Client: How does an antibody grip a site that is oily in one part and charged in another? My target is the SCP2 domain-containing protein from Methanomicrobia, where helices bearing leucine and phenylalanine lie alongside loops carrying both acids and arginines.

The target sequence is: METLRGLLDEIVVEAERKVEQELSGPAGAIKALFYNLLMPLVLNFQTETECYHFHFLRGGSISLQPGLHEDPDVIVRGEHAEILYLLRNRDAARFKHDEQTGKIRIIPRSFRGSQAVMKLRDLFL

The starting antibody Fv is: VH: EVQLVQSGAEVKKPGSSVKVSCKASGGPFSFNGYSWVRQAPGQGLEWMGGIDLIMDIINYAQKFQGRVTITADESTSTAYMELSSLRSEDTAVYYCARRSGMTDALDSWGQGTLVTVSS VL: NFMLTQPHSVSESPGKTVTISCTRSSGSITDSYVYWYQQRPGSAPTTVIYRNYHRPSGVPDRFSGSIDSSSNSASLTISGLKTEDEADYYCQSVDYSVQELVFGGGTKLTVL

Here is the predicted structure of the unmutated complex.
């Protein structure tokens, strides 16, 4: 079974590839402009046992570091076991239910974070 | 650094509309947000709505939905707020304020525009 | 939707310390950043604290912000009170569920 860190590292690789595809496809120059206007973004990823933060950088690079950033644009919070289950199984229906019931929370902290939340949901599934 | 200069005071009758302008100078207009905040005599600050020029998104406070219209003209560096169906309780000072793209703080405020609604 | 509640007025002597509270009615105070504004009579507001505890350039370090999750509140603390600090103070946060800025009712600070 993969660790939380290992699953998040996989998500970084997938997200960088997805961003590269979006920026290279049709209307890519326009998408790159809007992407860079939202970046940089900081996302805190919190469980009761492990915490990480993502830096989404201009140009599409994404870094993952342990611990919480002081000034995040978005917070993702949930129980460690449930997050492991969701990430291992990529269970979009369960994720949506968990968000609706508050078991998983996505909390925008800035206007840029609020604008980015829909795209950020796609990263974890 | 940026200065916001608003249009002058207005006296209006109930049922009419008012449009207040807010011109930015001494700094960038684009890539920021602009909020409209009013203050009735002796009262606190009340957010009416705002425009985000980065994403071209407009949001209105639910209380003012349907009565307020916020626009911007980037060629003249001017934001506008129009309030329709005026009532006596709309008598207030109307401020525009720039929302920083970096901090989200309202970091620059216009001088305010007094709108008086009386019969 | 949530409200932010502030005391209507506070007073304290020059050189002393005052704390102005800002209590959130629903949801957690930690869900959104808190901002603080100073408004002198006849003037537009100015920012004294952003994102809970940061000071803009030019704001003295005797102004500080804090968050208390147990009381679901934010606070503005002004130490070394000066007569020029006499003003109205507003807290502000954002309700991202409806994309609205929310102001507290304001606090009149009197320096005796």
């Amino acid at each position: 079974m993969e660790t939380l860190r290992g699953l998040l590292d996989e998500i970084v690789v997938e997200a960088e590839r997805k961003v590269e595809q979006e920026l290279s496809g049709p209307a890519g120059a326009i998408k790159a402009l809007f992407y860079n206007l939202l970046m940089p973004l900081v996302l805190n990823f919190q469980t009761e046992t492990e915490c990480y933060h993502f830096h989404f950088l201009r140009g599409g690079s994404i870094s993952l570091q342990p611990g919480l950033h002081e000034d995040p644009d978005v917070i993702v919070r949930g129980e460690h076991a449930e997050i492991l289950y969701l990430l291992r199984n990529r269970d979009a229906a369960r994720f949506k239910h968990d968000e609706q019931t508050g078991k998983i929370r996505i909390i925008p902290r800035s206007f840029r974070g609020s604008q980015a939340v829909m795209k950020l949901r796609d990263l974890f599934l | 650094e940026v200065q916001l200069v608003q249009s002058g005071a207005e006296v209006k009758k109930p049922g009419s509309s008012v449009k207040v302008s807010c011109k930015a100078s001494g700094g960038p207009f684009s890539f920021n947000g602009y909020s409209w905040v009013r203050q009735a005599p002796g009262q606190g600050l009340e957010w009416m709505g705002g425009i985000d020029l980065i994403m071209d998104i407009i949001n209105y406070a639910q209380k003012f939905q349907g009565r307020v219209t916020i626009t911007a003209d980037e060629s003249t560096s001017t934001a506008y707020m129009e309030l329709s169906s005026l009532r006596s309780e709309d008598t207030a000072v109307y401020y525009c304020a720039r929302r920083s793209g970096m901090t989200d703080a309202l970091d620059s405020w216009g001088q305010g525009t007094l709108v008086t609604v009386s019969s | 939707n949530f409200m932010l509640t502030q005391p209507h007025s506070v007073s304290e002597s020059p050189g002393k310390t005052v704390t102005i509270s800002c209590t959130r009615s629903s949801g957690s105070i930690t869900d959104s950043y808190v901002y603080w504004y100073q408004q002198r009579p006849g003037s537009a507001p100015t920012t004294v604290i952003y994102r809970n505890y940061h000071r803009p350039s030019g704001v003295p370090d005797r102004f500080s912000g804090s968050i208390d999750s147990s009381s679901n509140s934010a606070s503005l603390t002004i130490s070394g009170l000066k007569t020029e600090d006499e003003a109205d103070y507003y807290c502000q946060s954002v309700d991202y569920s409806v994309q609205e800025l929310v102001f507290g009712g304001g606090t009149k600070l009197t320096v005796l």

Consultant: It has to cover the nonpolar surface while finding partners for any polar groups that it shields from water. The structures and binding outcomes here are all computed predictions, with no measurement behind them. I mark the antibody's heavy and light chain residues H: and L:, and leave target residues unprefixed. Numbering runs sequentially along each chain and follows no antibody scheme.

Client: The first design swaps Y to R at position L:53, in CDR-L2. What happens?

Consultant: The swap is predicted to be helpful, and it becomes the baseline. The tyrosine only grazes E70 and D71, neighbouring acids in a target loop, whereas arginine forms salt bridges with both. A long, positive side chain probably suits this acidic patch. Contacts also shift around the target's F111, which loses L:V94 and L:L101 but gains H:D52, and a hydrogen bond from L:Y96 moves from the backbone of S110 to that of F111.

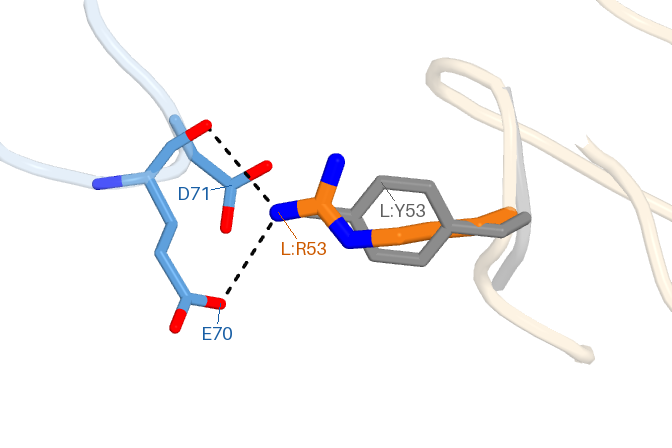
Y to R at position L:53 beside target E70 and D71, with the old side chain gray, the new one orange and target residues blue. Each close-up shows one of several predicted models, with close polar atoms joined by dashes; the discussion ignores those that don't recur across predictions.

Client: What about combining R to K at position H:99, Y to T at position L:33 and Y to R at position L:96?

Consultant: Together they are predicted to be very harmful, so the baseline stands. In the baseline, H:R99 of CDR-H3 rests against F111. L:Y33 of CDR-L1 lies against D71 and R109 and hydrogen-bonds to the P72 backbone. L:Y96 of CDR-L3 covers P108, R109, S110 and S114, and bonds to the backbone of R109 and F111. The variant cannot be placed reliably on the target, so its contacts are unknown, and no single swap can take the blame.

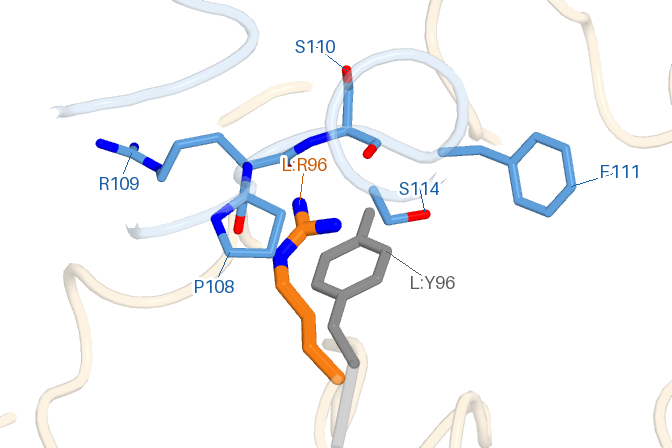
Y to R at position L:96, overlaid on the earlier design's pose, with target P108, R109, S110, F111 and S114.

Client: And R to S at position H:99, alone?

Consultant: That is predicted to be very harmful too, and it is dropped. Serine is much shorter than the arginine that reaches F111, and it has no charge. Either loss could matter, but there is no trustworthy model of the complex to inspect.

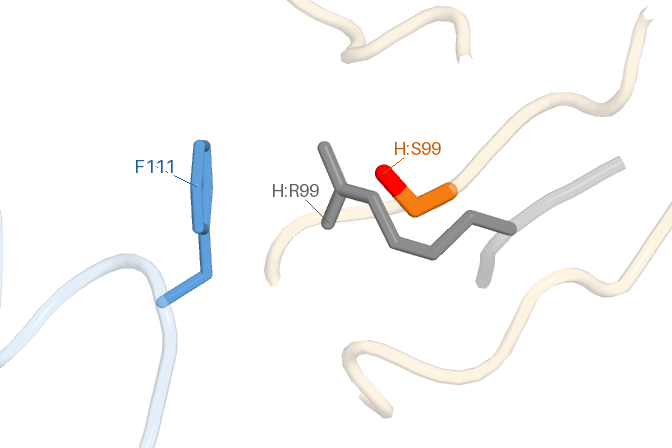
R to S at position H:99, with target F111.

Client: Suppose the swap is R to W at position H:99.

Consultant: Again the prediction is a very harmful change, and arginine stays. Tryptophan might seem a natural partner for the F111 ring, yet no dependable binding arrangement emerges. Since both a small and a large replacement fare badly, I infer that arginine supplies something beyond bulk, perhaps its charge or support for the shape of CDR-H3.

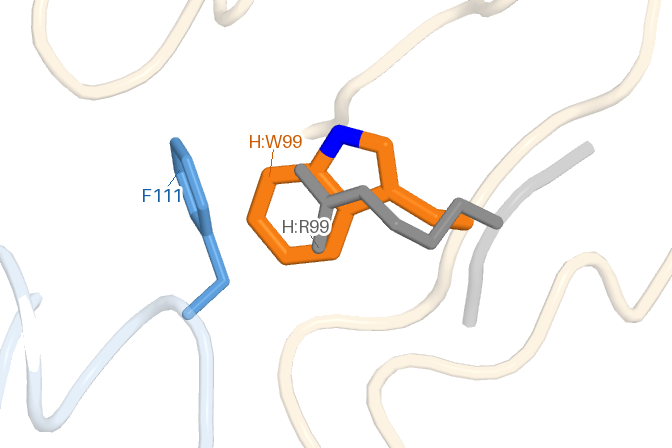
R to W at position H:99, with target F111.

Client: How does Y to N at position L:33 fare?

Consultant: It is predicted to be very harmful and is not kept. Asparagine hydrogen-bonds to the side chain and backbone of R109, but gives up the ring's packing against D71 and R109 and the bond to P72. The salt bridge between L:R51 and D73 also disappears, among other shifts. New hydrogen bonds apparently cannot replace a ring that spans two target loops.

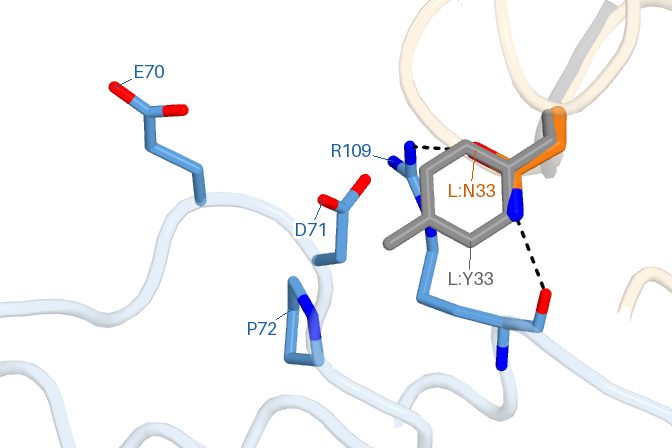
Y to N at position L:33, with target E70, D71, P72 and R109.

Client: What does I to V at position H:57 do, in CDR-H2?

Consultant: This one is predicted to be harmless, with no real gain, so the baseline keeps isoleucine. The old side chain just brushes F111 and Q115, and valine brushes only Q115, while H:M55 picks up contact with F111. There seems to be little to lose by trimming a carbon here.

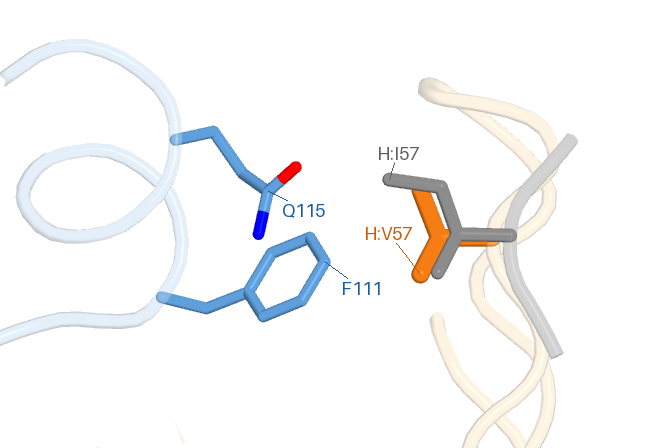
I to V at position H:57, with target F111 and Q115.

Client: And Y to F at position L:33?

Consultant: The swap is predicted to be harmful, though less so than asparagine, and tyrosine remains. Phenylalanine still lies against D71 and R109 and also meets S110, but it has no hydroxyl to offer the P72 backbone. That suggests the ring and the hydroxyl each contribute.

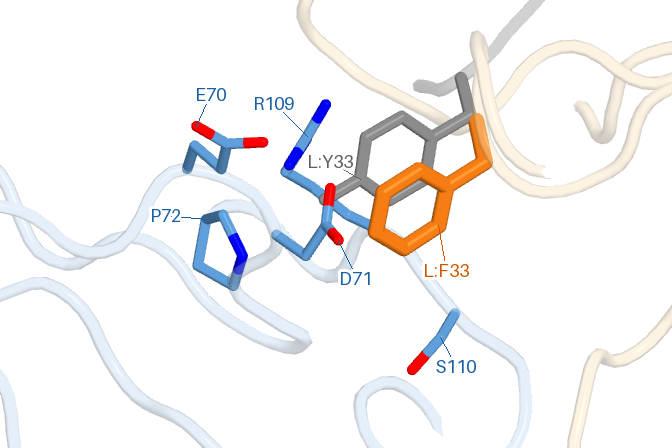
Y to F at position L:33, with target E70, D71, P72, R109 and S110.

Client: Back in CDR-H2, what about D to M at position H:52?

Consultant: Methionine is predicted to be helpful, and it joins L:R53 in the baseline. Both side chains touch F111, so the likely difference is chemical: a flexible, nonpolar chain suits a phenyl ring better than a carboxylate, which is costly to take out of water. H:R99 loses its F111 contact in this model, another hint that its value goes beyond that packing.

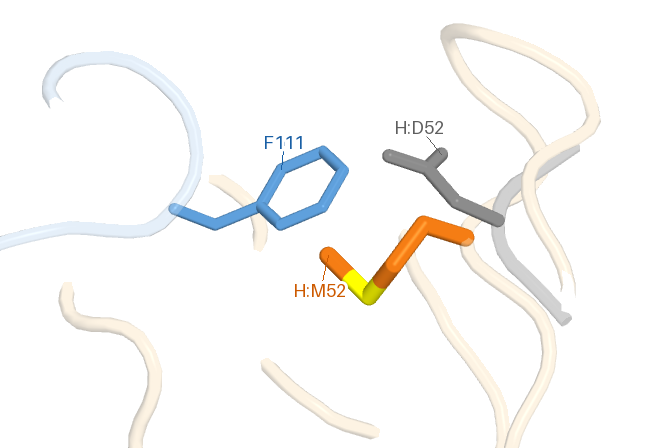
D to M at position H:52, with target F111.

Client: On that baseline, what comes of Y to F at position L:33?

Consultant: It is still predicted to be harmful and is set aside. The ring keeps its place against D71 and R109, and the only contact lost is the hydrogen bond to P72. This points more cleanly to the hydroxyl.

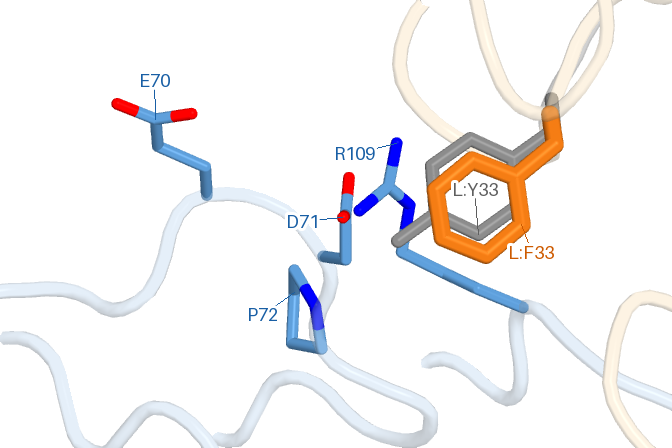
Y to F at position L:33, with target E70, D71, P72 and R109.

Client: How about G to L at position H:101, in CDR-H3?

Consultant: That design is predicted to be helpful and becomes the baseline. Glycine hardly reaches the target's R112. Leucine settles against both F111 and R112, and its backbone hydrogen-bonds to R112. Nearby, H:M102 gains contact with R112, and H:D104 with F111. The larger side chain probably fills spare room and seats the loop against the helix.

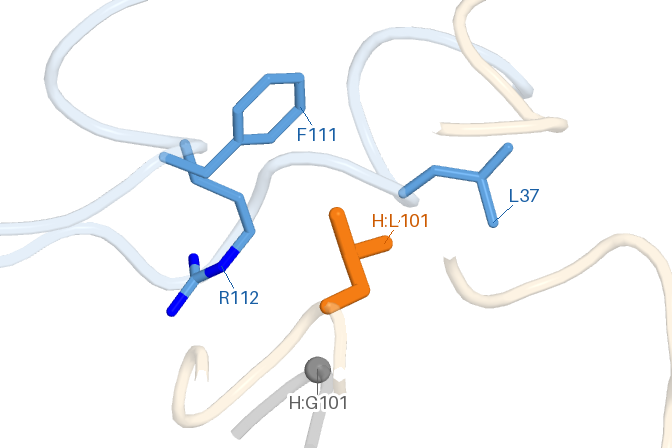
G to L at position H:101, with target L37, F111 and R112.

Client: What follows from D to G at position L:31, in CDR-L1?

Consultant: A harmful effect is predicted, so aspartate is retained. It forms a salt bridge with R105 and leans on I107, both in a target strand. Glycine leaves only glancing contact with I107, P108 and R109. Losing the charge pair and the packing is the likely cost, though a floppier loop could add to it.

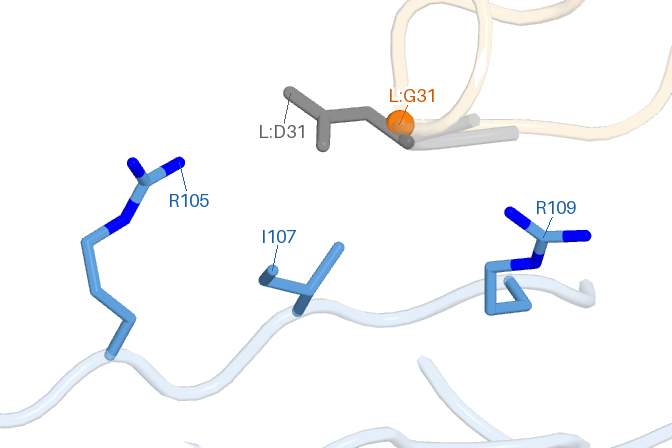
D to G at position L:31, with target R105, I107 and R109.

Client: And M to D at position H:102, in CDR-H3?

Consultant: It is predicted to be harmless but no better, and the baseline is unchanged. Aspartate trades methionine's packing against R112 for a salt bridge, and R112 no longer sits close to the like-charged L:R51. However, the backbone hydrogen bond from H:L101 to R112 is lost. The gains and losses may simply cancel.

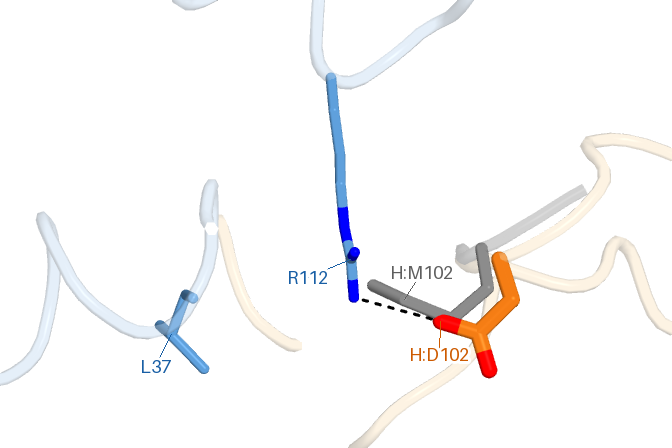
M to D at position H:102, with target L37 and R112.

Client: What about T to W at position L:30, in CDR-L1?

Consultant: Harmless is the prediction here as well: the design is about level with the baseline and is not carried forward. Either residue bonds to R109 through its own backbone, which may be why the side chain matters little. New contacts between H:I57 and F111, and between L:Y33 and R109, bring no evident benefit.

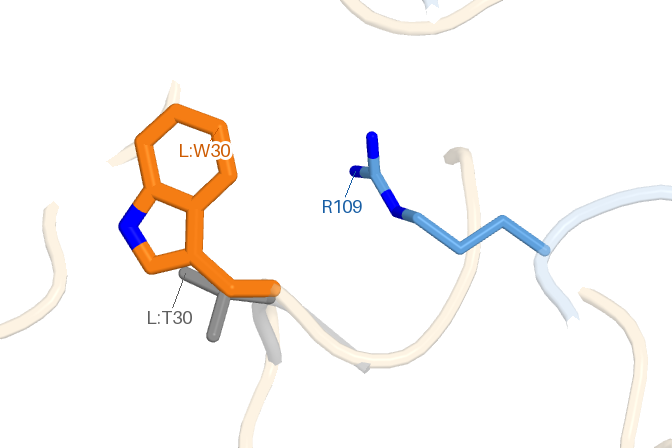
T to W at position L:30, with target R109.

Client: What if a design combines M to F at position H:55, M to H at position H:102 and T to E at position L:30?

Consultant: The set is predicted to be helpful, and all three swaps enter the baseline. In CDR-H2, H:F55 keeps methionine's contacts with L38 and F111 and extends to R112 and Q115. H:H102 still lies against R112, now hydrogen-bonding to it through both side chain and backbone, and it also bonds to the L37 backbone. L:E30 keeps the same backbone bond to R109.

Elsewhere, H:I54 gains F34 and L38, while F111 gains H:I57 and loses its packing with H:L101 and L:Y96. Broader coverage of the helices and the added hydrogen bonds could explain the result, but no swap is isolated, so the credit belongs to the group.

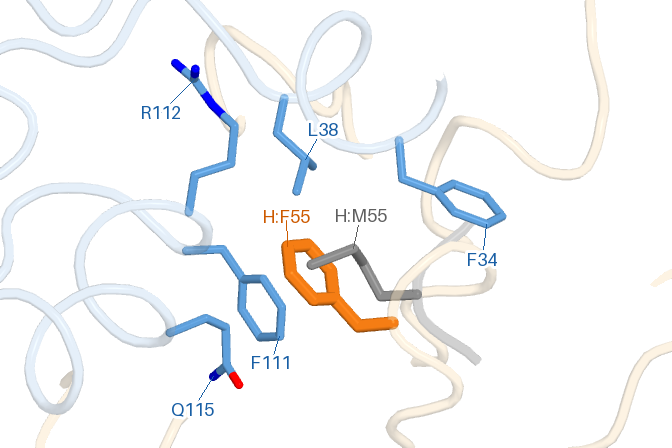
M to F at position H:55, with target F34, L38, F111, R112 and Q115.

Client: Which design is best overall?

Consultant: That one, which is predicted to bind far better than the start. It carries H:M52, H:F55, H:L101, H:H102, L:E30 and L:R53.

Its sequence is: VH: EVQLVQSGAEVKKPGSSVKVSCKASGGPFSFNGYSWVRQAPGQGLEWMGGIMLIFDIINYAQKFQGRVTITADESTSTAYMELSSLRSEDTAVYYCARRSLHTDALDSWGQGTLVTVSS VL: NFMLTQPHSVSESPGKTVTISCTRSSGSIEDSYVYWYQQRPGSAPTTVIYRNRHRPSGVPDRFSGSIDSSSNSASLTISGLKTEDEADYYCQSVDYSVQELVFGGGTKLTVL

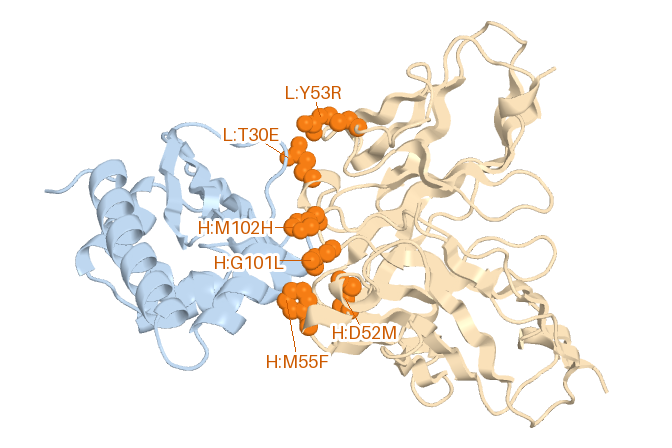
The whole final complex, with the target pale blue, the binder pale orange and side chains that differ from the start as orange spheres.

Client: So what does this target want from a binder?

Consultant: Over the helical patch of F34, L37, L38, F111 and R112, the predictions favor nonpolar side chains at H:52 and H:101, alongside H:I54. H:F55 and the hydrogen-bonding H:H102 fit there too, though their support comes only from a combined design. At the charged patches they favor opposite charges: arginine at L:53 for E70 and D71, and aspartate at L:31 for R105, with L:R51 facing D73. They also favor keeping arginine at H:99 and tyrosine at L:33, with both its ring and its hydroxyl. L:Y96 lies along the stretch from P108 to S114 and looks worth preserving, although it is never swapped alone.

The predictions argue against serine or tryptophan at H:99, asparagine or phenylalanine at L:33, and glycine at L:31. Positions L:30 and H:57 appear more tolerant. An added salt bridge, as at H:102, need not improve predicted binding when it displaces other contacts.